Engineer: The target is small ribosomal subunit protein uS11 from the Microgenomates group: MAKTRQTKNKKVVKKNLRSVPKGRLYVTATFNTTLVSVTDDQGNVLCWSTAGEAGFSGSRKSTPYAATITVENAINKARVFGMSSMDVFIKGPGPGRDVALRVLKAQGVRVGMIADMTPDPHNGTRPRKAKHNK

The starting design is a 63-residue minibinder: SEPEEARRRLRRRIARAYRNYRAQVASIREELGPEADPGEVAELIEMSREILEFNLRRILAEQ

In silico complex, binder last:
């Protein structure tokens, strides 16, 4: 009788399927927890995952298993964007460091560049930049 | 000219990066809500800030 399709389902904000086939995976792997953010190739954050969001608490956040679930959750969120390839940026010594690469391989995500996230640049004296003087 | 257009493009990329960061901080607070571990919320926001800084450095290096 009622045209429920229009009123109930139309309230959901239409998600434009943004195609981001290549993006970036940022992993912060501390001794206490694992944090993951997924960005496009311009560095704009698209989604994120934490061990706490995955349901882990306390010392369980620091386990390789919690890191595995956290990375898997982030990759699953990234699938909405059609992401199949990622450059990986890792910070910190925790168990999430090694786990992230294993999970990416197991999930069939193509891994491009792997780099340490550089929060403190080397005095800003990178030679390549000087070639194009202001 | 081409140099002026390149500079305008750079400014737009920088502005977009900041807007994305602000939106991300708001999203984190909203999605995690009051039940979340305050320390974890703070760590995720700091991670977002670090990503912004890294992104800005790469944008500038691509001049």
């Amino acid at each position: 009788m009622a045209k429920t399709r229009q009123t109930k389902n139309k309230k959901v904000v239409k998600k434009n399927l943004r195609s981001v086939p290549k993006g970036r995976l940022y992993v912060t792997a501390t001794f206490n927890t694992t944090l993951v953010s997924v960005t496009d190739d311009q560095g704009n954050v698209l989604c994120w995952s934490t061990a706490g969001e995955a349901g882990f608490s306390g010392s369980r956040k620091s386990t390789p298993y919690a890191a595995t679930i956290t990375v898997e959750n982030a990759i699953n969120k990234a699938r909405v964007f059609g992401m199949s390839s990622m450059d990986v940026f890792i910070k910190g010594p925790g168990p999430g460091r090694d786990v992230a690469l294993r999970v990416l391989k197991a999930q069939g995500v193509r891994v491009g560049m792997i780099a340490d996230m550089t929060p403190d640049p080397h005095n800003g004296t990178r030679p390549r930049k000087a070639k194009h003087n202001k | 000219s081409e140099p002026e257009e390149a500079r305008r493009r750079l400014r737009r990329r920088i502005a977009r990066a900041y807007r994305n960061y602000r939106a991300q901080v708001a999203s984190i607070r909203e999605e995690l809500g009051p039940e979340a571990d305050p320390g974890e919320v703070a760590e995720l926001i700091e991670m977002s800030r670090e990503i912004l800084e890294f992104n800005l450095r790469r944008i500038l290096a691509e001049q």

Where do they meet?

Analyst: Two binder helices lie across the target's strands and loops, covering its Tyr26, Leu35, Val45, Trp48 and Phe89, with its Arg24, Lys61 and Lys91 nearby. All structures and binding effects here come from computation, not measurement.

Engineer: What does S27M/E31N/M47F/E50N do?

Analyst: Computed binding drops sharply, and no reliable pose emerges. Binder Met47 originally nestles against target Tyr26, Thr28 and Leu35, while binder Glu50 pairs with target Lys91. A rigid ring may fit poorly, and asparagine lacks the charge, but neither mutation is isolated.

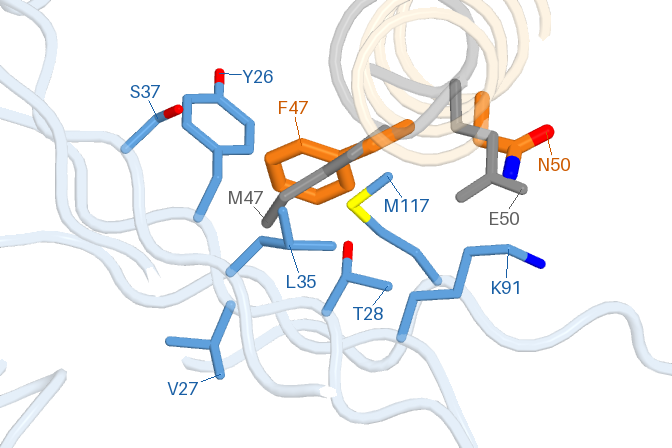
M47F and E50N near target Tyr26, Leu35 and Lys91, with old side chains gray, new ones orange and target residues blue. In every panel, a dashed line is a polar contact in that particular model; only those that persist from model to model count as bonds in the text.

Engineer: And A17Q/E40L/F54Y/Q63L?

Analyst: It is predicted to be very damaging, leaving the placement uncertain. Binder Glu40 normally hydrogen-bonds to target Thr50 and the Gly52 backbone, and forms a salt bridge with target Lys61. Leucine can do none of that.

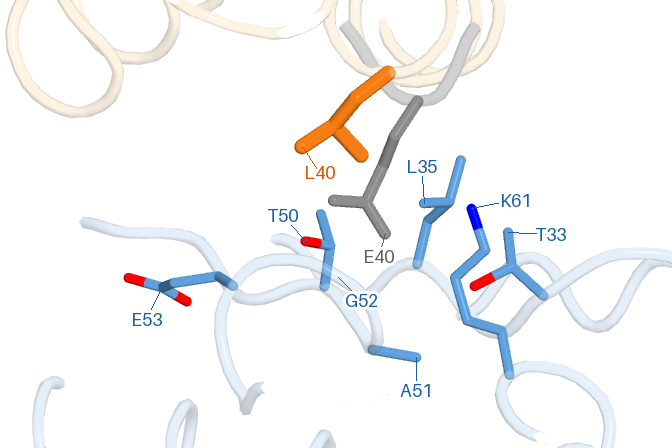
E40L beside target Thr50, Gly52 and Lys61.

Engineer: How about R16K/E40Y/N55L?

Analyst: This mutant is predicted to impair binding severely, again without a dependable pose. Tyrosine lacks the charge of binder Glu40, and leucine cannot reproduce binder Asn55's hydrogen bond to the target's Gln42 backbone.

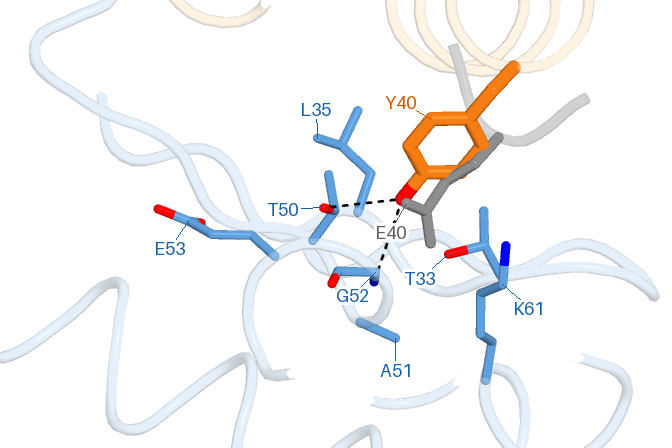
E40Y near target Thr50, Glu53 and Lys61.

Engineer: What happens with L32I/I51V?

Analyst: Computed binding falls steeply, with no trustworthy complex. Binder Leu32 starts against target Trp48, and binder Ile51 against target Tyr26 and Val45. Both replacements stay hydrophobic, so branching or reach may matter.

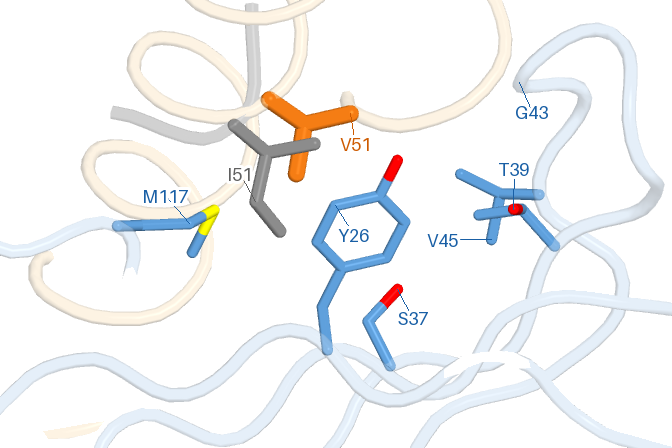
I51V among target Tyr26, Thr39 and Val45.

Engineer: And A17S/E35R?

Analyst: It is predicted to improve binding and becomes the running best. Binder Ser17 only grazes target Asn44, as alanine does, and position 35 has no stable contact either way, so direct contacts don't explain the gain. Elsewhere, binder Gln24 adds a hydrogen bond to the target's Val45 backbone, and binder Leu32 meets target Glu53.

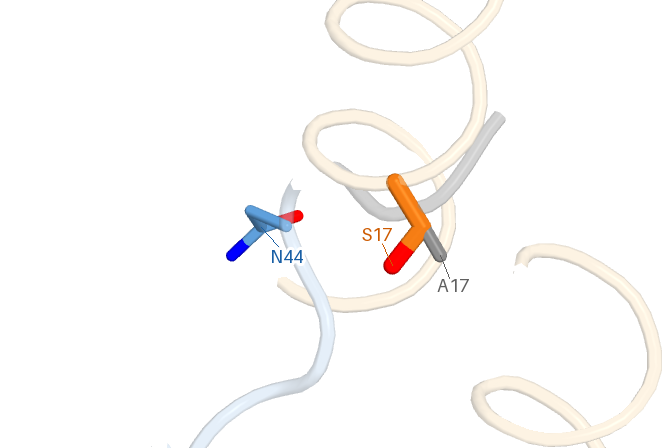
A17S beside target Asn44.

Engineer: From there, what about S27L/L32E/E43S?

Analyst: Computed binding goes far down. Binder Leu27 and Glu32 both contact target Trp48, but Glu32 brings a negative charge close to target Glu53, plausibly causing repulsion. Binder Gln24 also loses its new hydrogen bond.

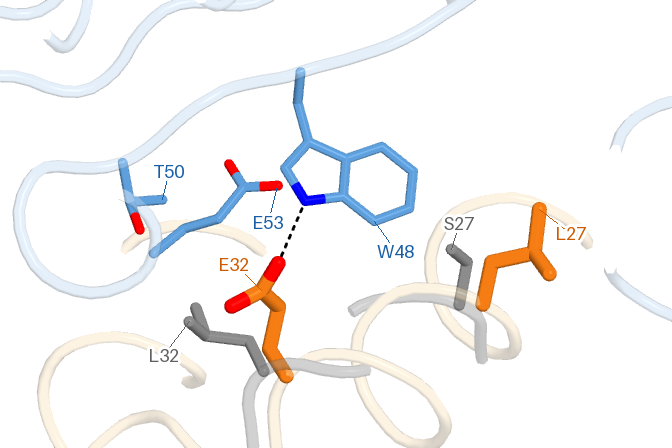
L32E and S27L around target Trp48 and Glu53.

Engineer: How does Q24I/L32W/E40R/E50Q fare?

Analyst: The prediction is severely damaging, with no settled pose. Binder Arg40 would put a positive charge by target Lys61, and binder Gln50 cannot keep the salt bridge to target Lys91. The bulky tryptophan might also contribute.

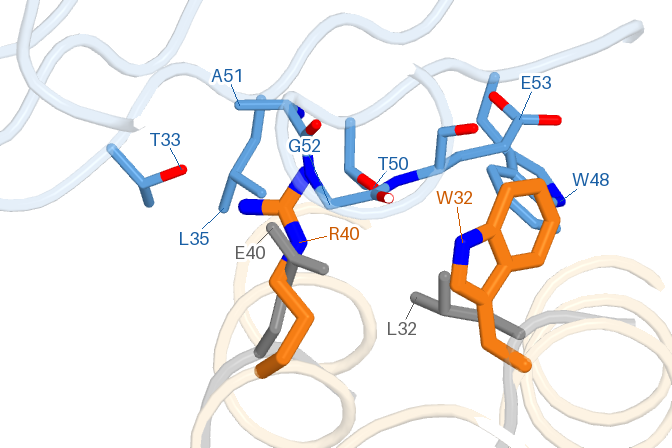
E40R and L32W, laid onto the earlier pose, near target Trp48, Thr50 and Glu53.

Engineer: What about S27E/L44T/R58E?

Analyst: Computed binding goes up, making this the running best. Binder Arg58 sits near target Arg24, and glutamate turns that like-charge pairing into a salt bridge, a plausible contributor. Binder Glu27 now rests on target Trp48, while the smaller binder Thr44 leaves that ring but keeps target Thr50.

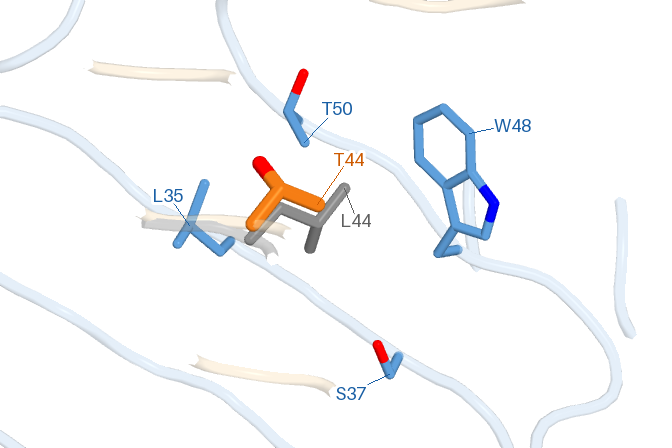
L44T near target Leu35, Trp48 and Thr50.

Engineer: And R16L/N20F/E40A/E50R on that design?

Analyst: They are predicted to impair binding greatly, and the pose is unresolved. Alanine removes binder Glu40's polar contacts, while binder Arg50 would face target Lys91 with the same charge. Both lysines probably lose an acidic partner.

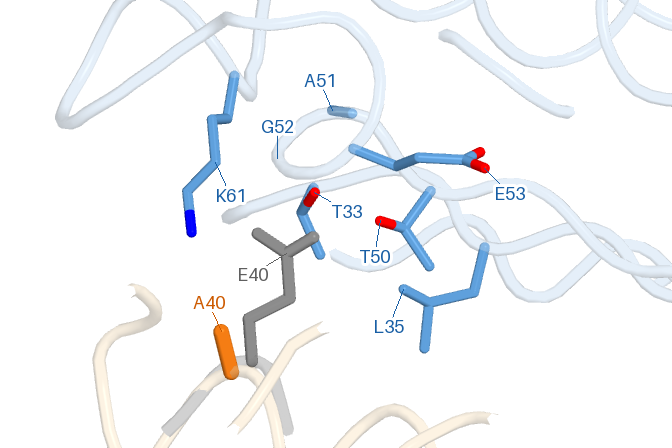
E40A, laid onto the earlier pose, near target Thr50, Gly52 and Lys61.

Engineer: What does S48A/N55I give?

Analyst: It is predicted to be tolerated, with little change, so the running best stays. Binder Ile55 trades asparagine's hydrogen bond to the target's Gly43 backbone for packing on target Tyr26. The pose shifts, and binder Asp37 loses its salt bridge to target Lys61, so gains and losses may cancel.

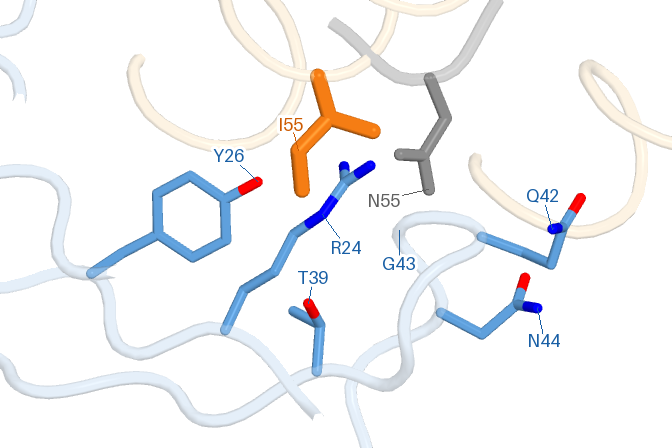
N55I beside target Tyr26 and Gly43.

Engineer: And E40N/F54W?

Analyst: Computed binding goes down sharply. Binder Asn40 keeps the hydrogen bond to target Thr50 but loses target Gly52 and Lys61. Binder Trp54 retains target Met117 but, unlike phenylalanine, misses target Phe89. Either loss could matter.

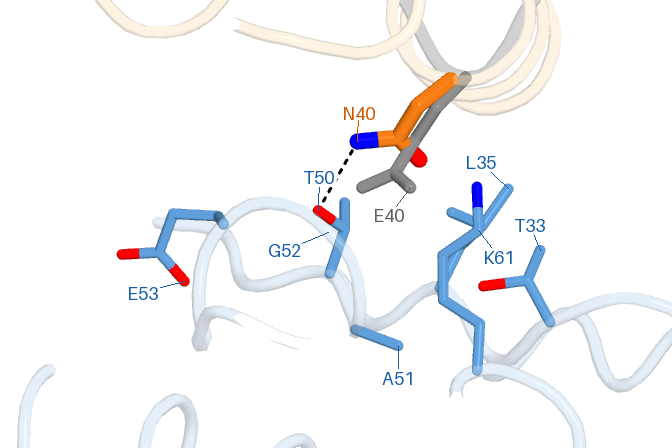
E40N near target Thr50, Gly52 and Lys61.

Engineer: How about N20S/E31A/A36D?

Analyst: This mutant is predicted to be highly damaging. Binder Ser20 keeps the hydrogen bond to the target's Val45 backbone, though it packs less. Binder Ala31 still touches target Trp48, and binder Asp36 gains a salt bridge with target Lys61. These contacts don't account for so large a fall.

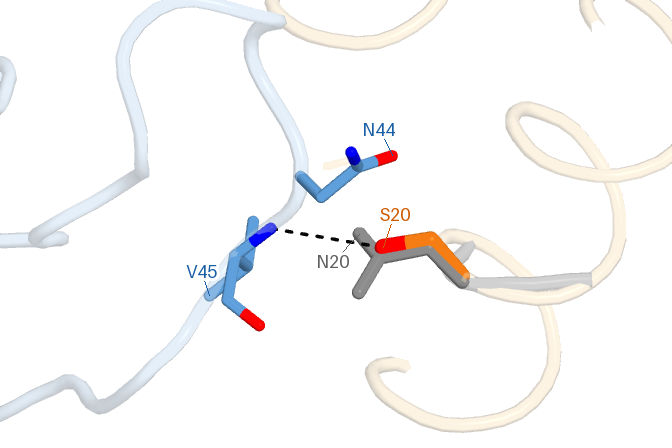
N20S beside target Asn44 and Val45.

Engineer: What about R16H/E31A/D37G/T44H?

Analyst: It is predicted to impair binding. Binder His16 gains a hydrogen bond to target Asn44, and binder His44 reaches target Trp48, but glycine erases binder Asp37's salt bridge with target Lys61. That loss, or the shortened side chain at binder position 31, may outweigh the additions.

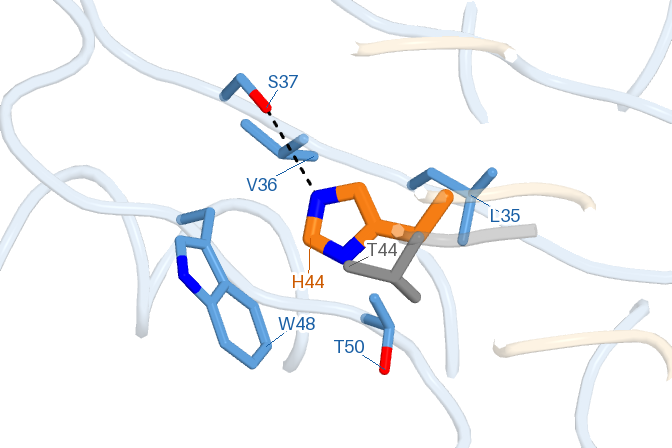
T44H near target Trp48 and Thr50.

Engineer: And N20S/S48A?

Analyst: Computed binding is about level, and the mutations aren't kept. Binder Ser20 preserves the backbone hydrogen bond to target Val45, while binder Ala48 merely brushes target Leu35. In a shifted pose, binder Gln24 gains target Ser37 and Trp48, perhaps offsetting binder Asp37's lost salt bridge.

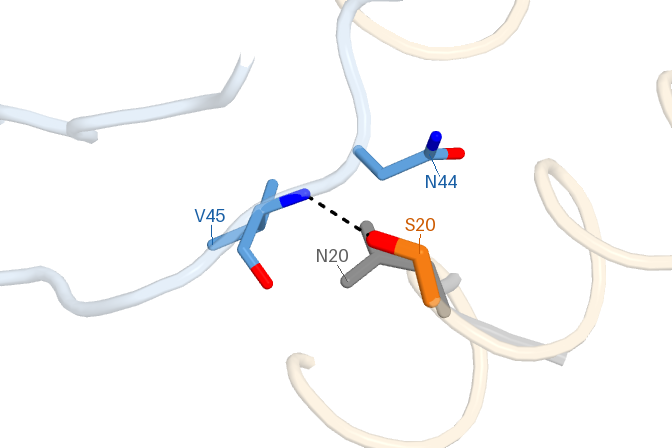
N20S beside target Asn44 and Val45, with the old binder laid onto the new pose.

Engineer: What does E40M/F54L do?

Analyst: Binding is predicted to be greatly impaired. Binder Met40 lies against target Thr33, Thr50, Gly52 and Lys61, but without glutamate's hydrogen bonds or salt bridge. Binder Leu54 loses target Phe89. Packing seems a poor substitute for charge at position 40, though the two mutations can't be separated.

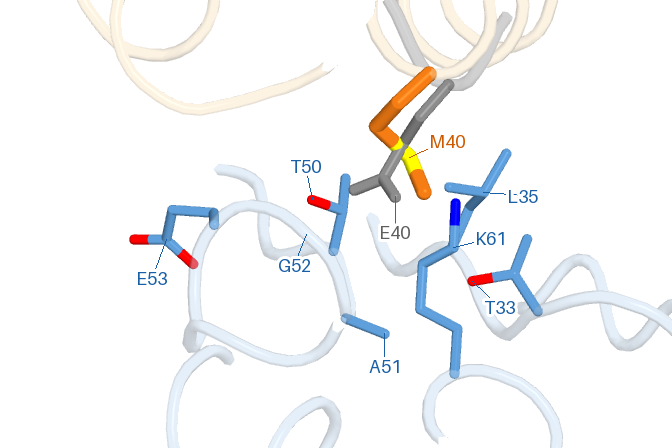
E40M among target Thr33, Thr50, Gly52 and Lys61.

Engineer: And N20S/Y21H/Q24M/N55I?

Analyst: This combination is predicted to be advantageous and becomes the running best. Binder Met24 spans target Val45 and Trp48, where glutamine packs only on the valine. Binder Ile55 adds target Tyr26, binder Ser20 keeps its hydrogen bond, and binder His21 skims target Val45. The pose shifts, taking binder Leu32 off target Trp48. N20S and N55I each appear in a neutral mutant, so methionine's hydrophobic reach is a reasonable but unproven explanation.

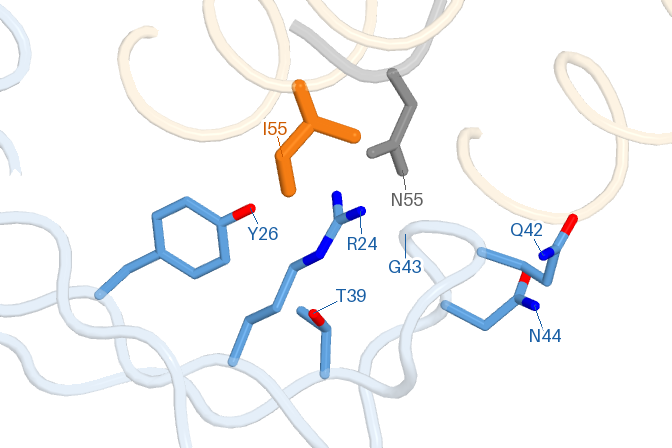
N55I near target Arg24, Tyr26 and Gly43.

Engineer: Then what about E5R/E31A/A36D?

Analyst: Computed binding goes down. Binder Arg5 makes no lasting contact, and binder Asp36 pairs with target Lys61. Binder Ala31 sheds a like-charge pairing with target Glu53 but almost loses target Trp48, suggesting that glutamate's length is useful for covering the ring.

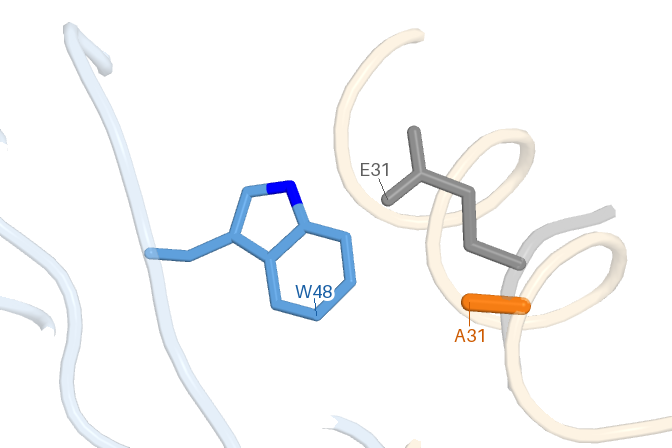
E31A beside target Trp48.

Engineer: Which design comes out best overall?

Analyst: The one combining A17S/E35R, S27E/L44T/R58E and N20S/Y21H/Q24M/N55I, with a confident modelled interface and far better predicted binding than the start: SEPEEARRRLRRRIARSYRSHRAMVAEIREELGPRADPGEVAETIEMSREILEFILREILAEQ

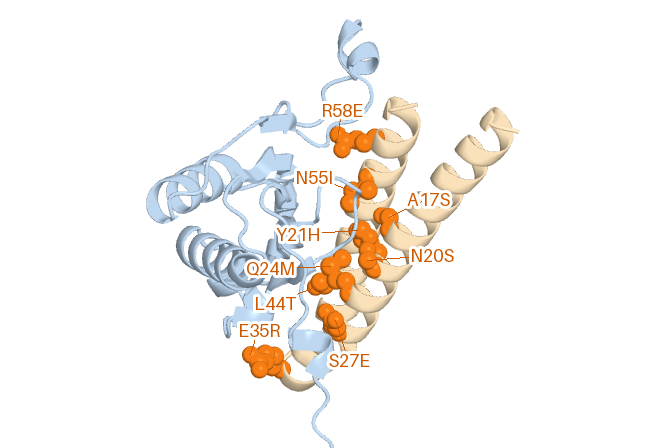
The final complex, with the target pale blue, the binder pale orange and side chains that differ from the start as orange spheres.

Engineer: So what does this target want from a binder?

Analyst: The predictions favor acids facing its basic residues: binder Asp37 and Glu40 at target Lys61, binder Glu50 at target Lys91, and a glutamate near target Arg24, supplied in the final model by binder Glu62 rather than Glu58.

They also favor close hydrophobic packing, with binder Met47, Ile51, Phe54 and Ile55 across the surface formed by target Tyr26, Thr28, Leu35 and Phe89. Target Trp48 is covered by binder Met24, Ile28 and the long side chains of Glu27 and Glu31, while small, polar binder Ser20 hydrogen-bonds to the target's Val45 backbone.

They disfavor replacing binder Glu40, Glu50 or Phe54, shortening binder Glu31, or putting an acid at binder position 32 beside target Glu53. Each warning comes from combined mutations, so no single cause is established.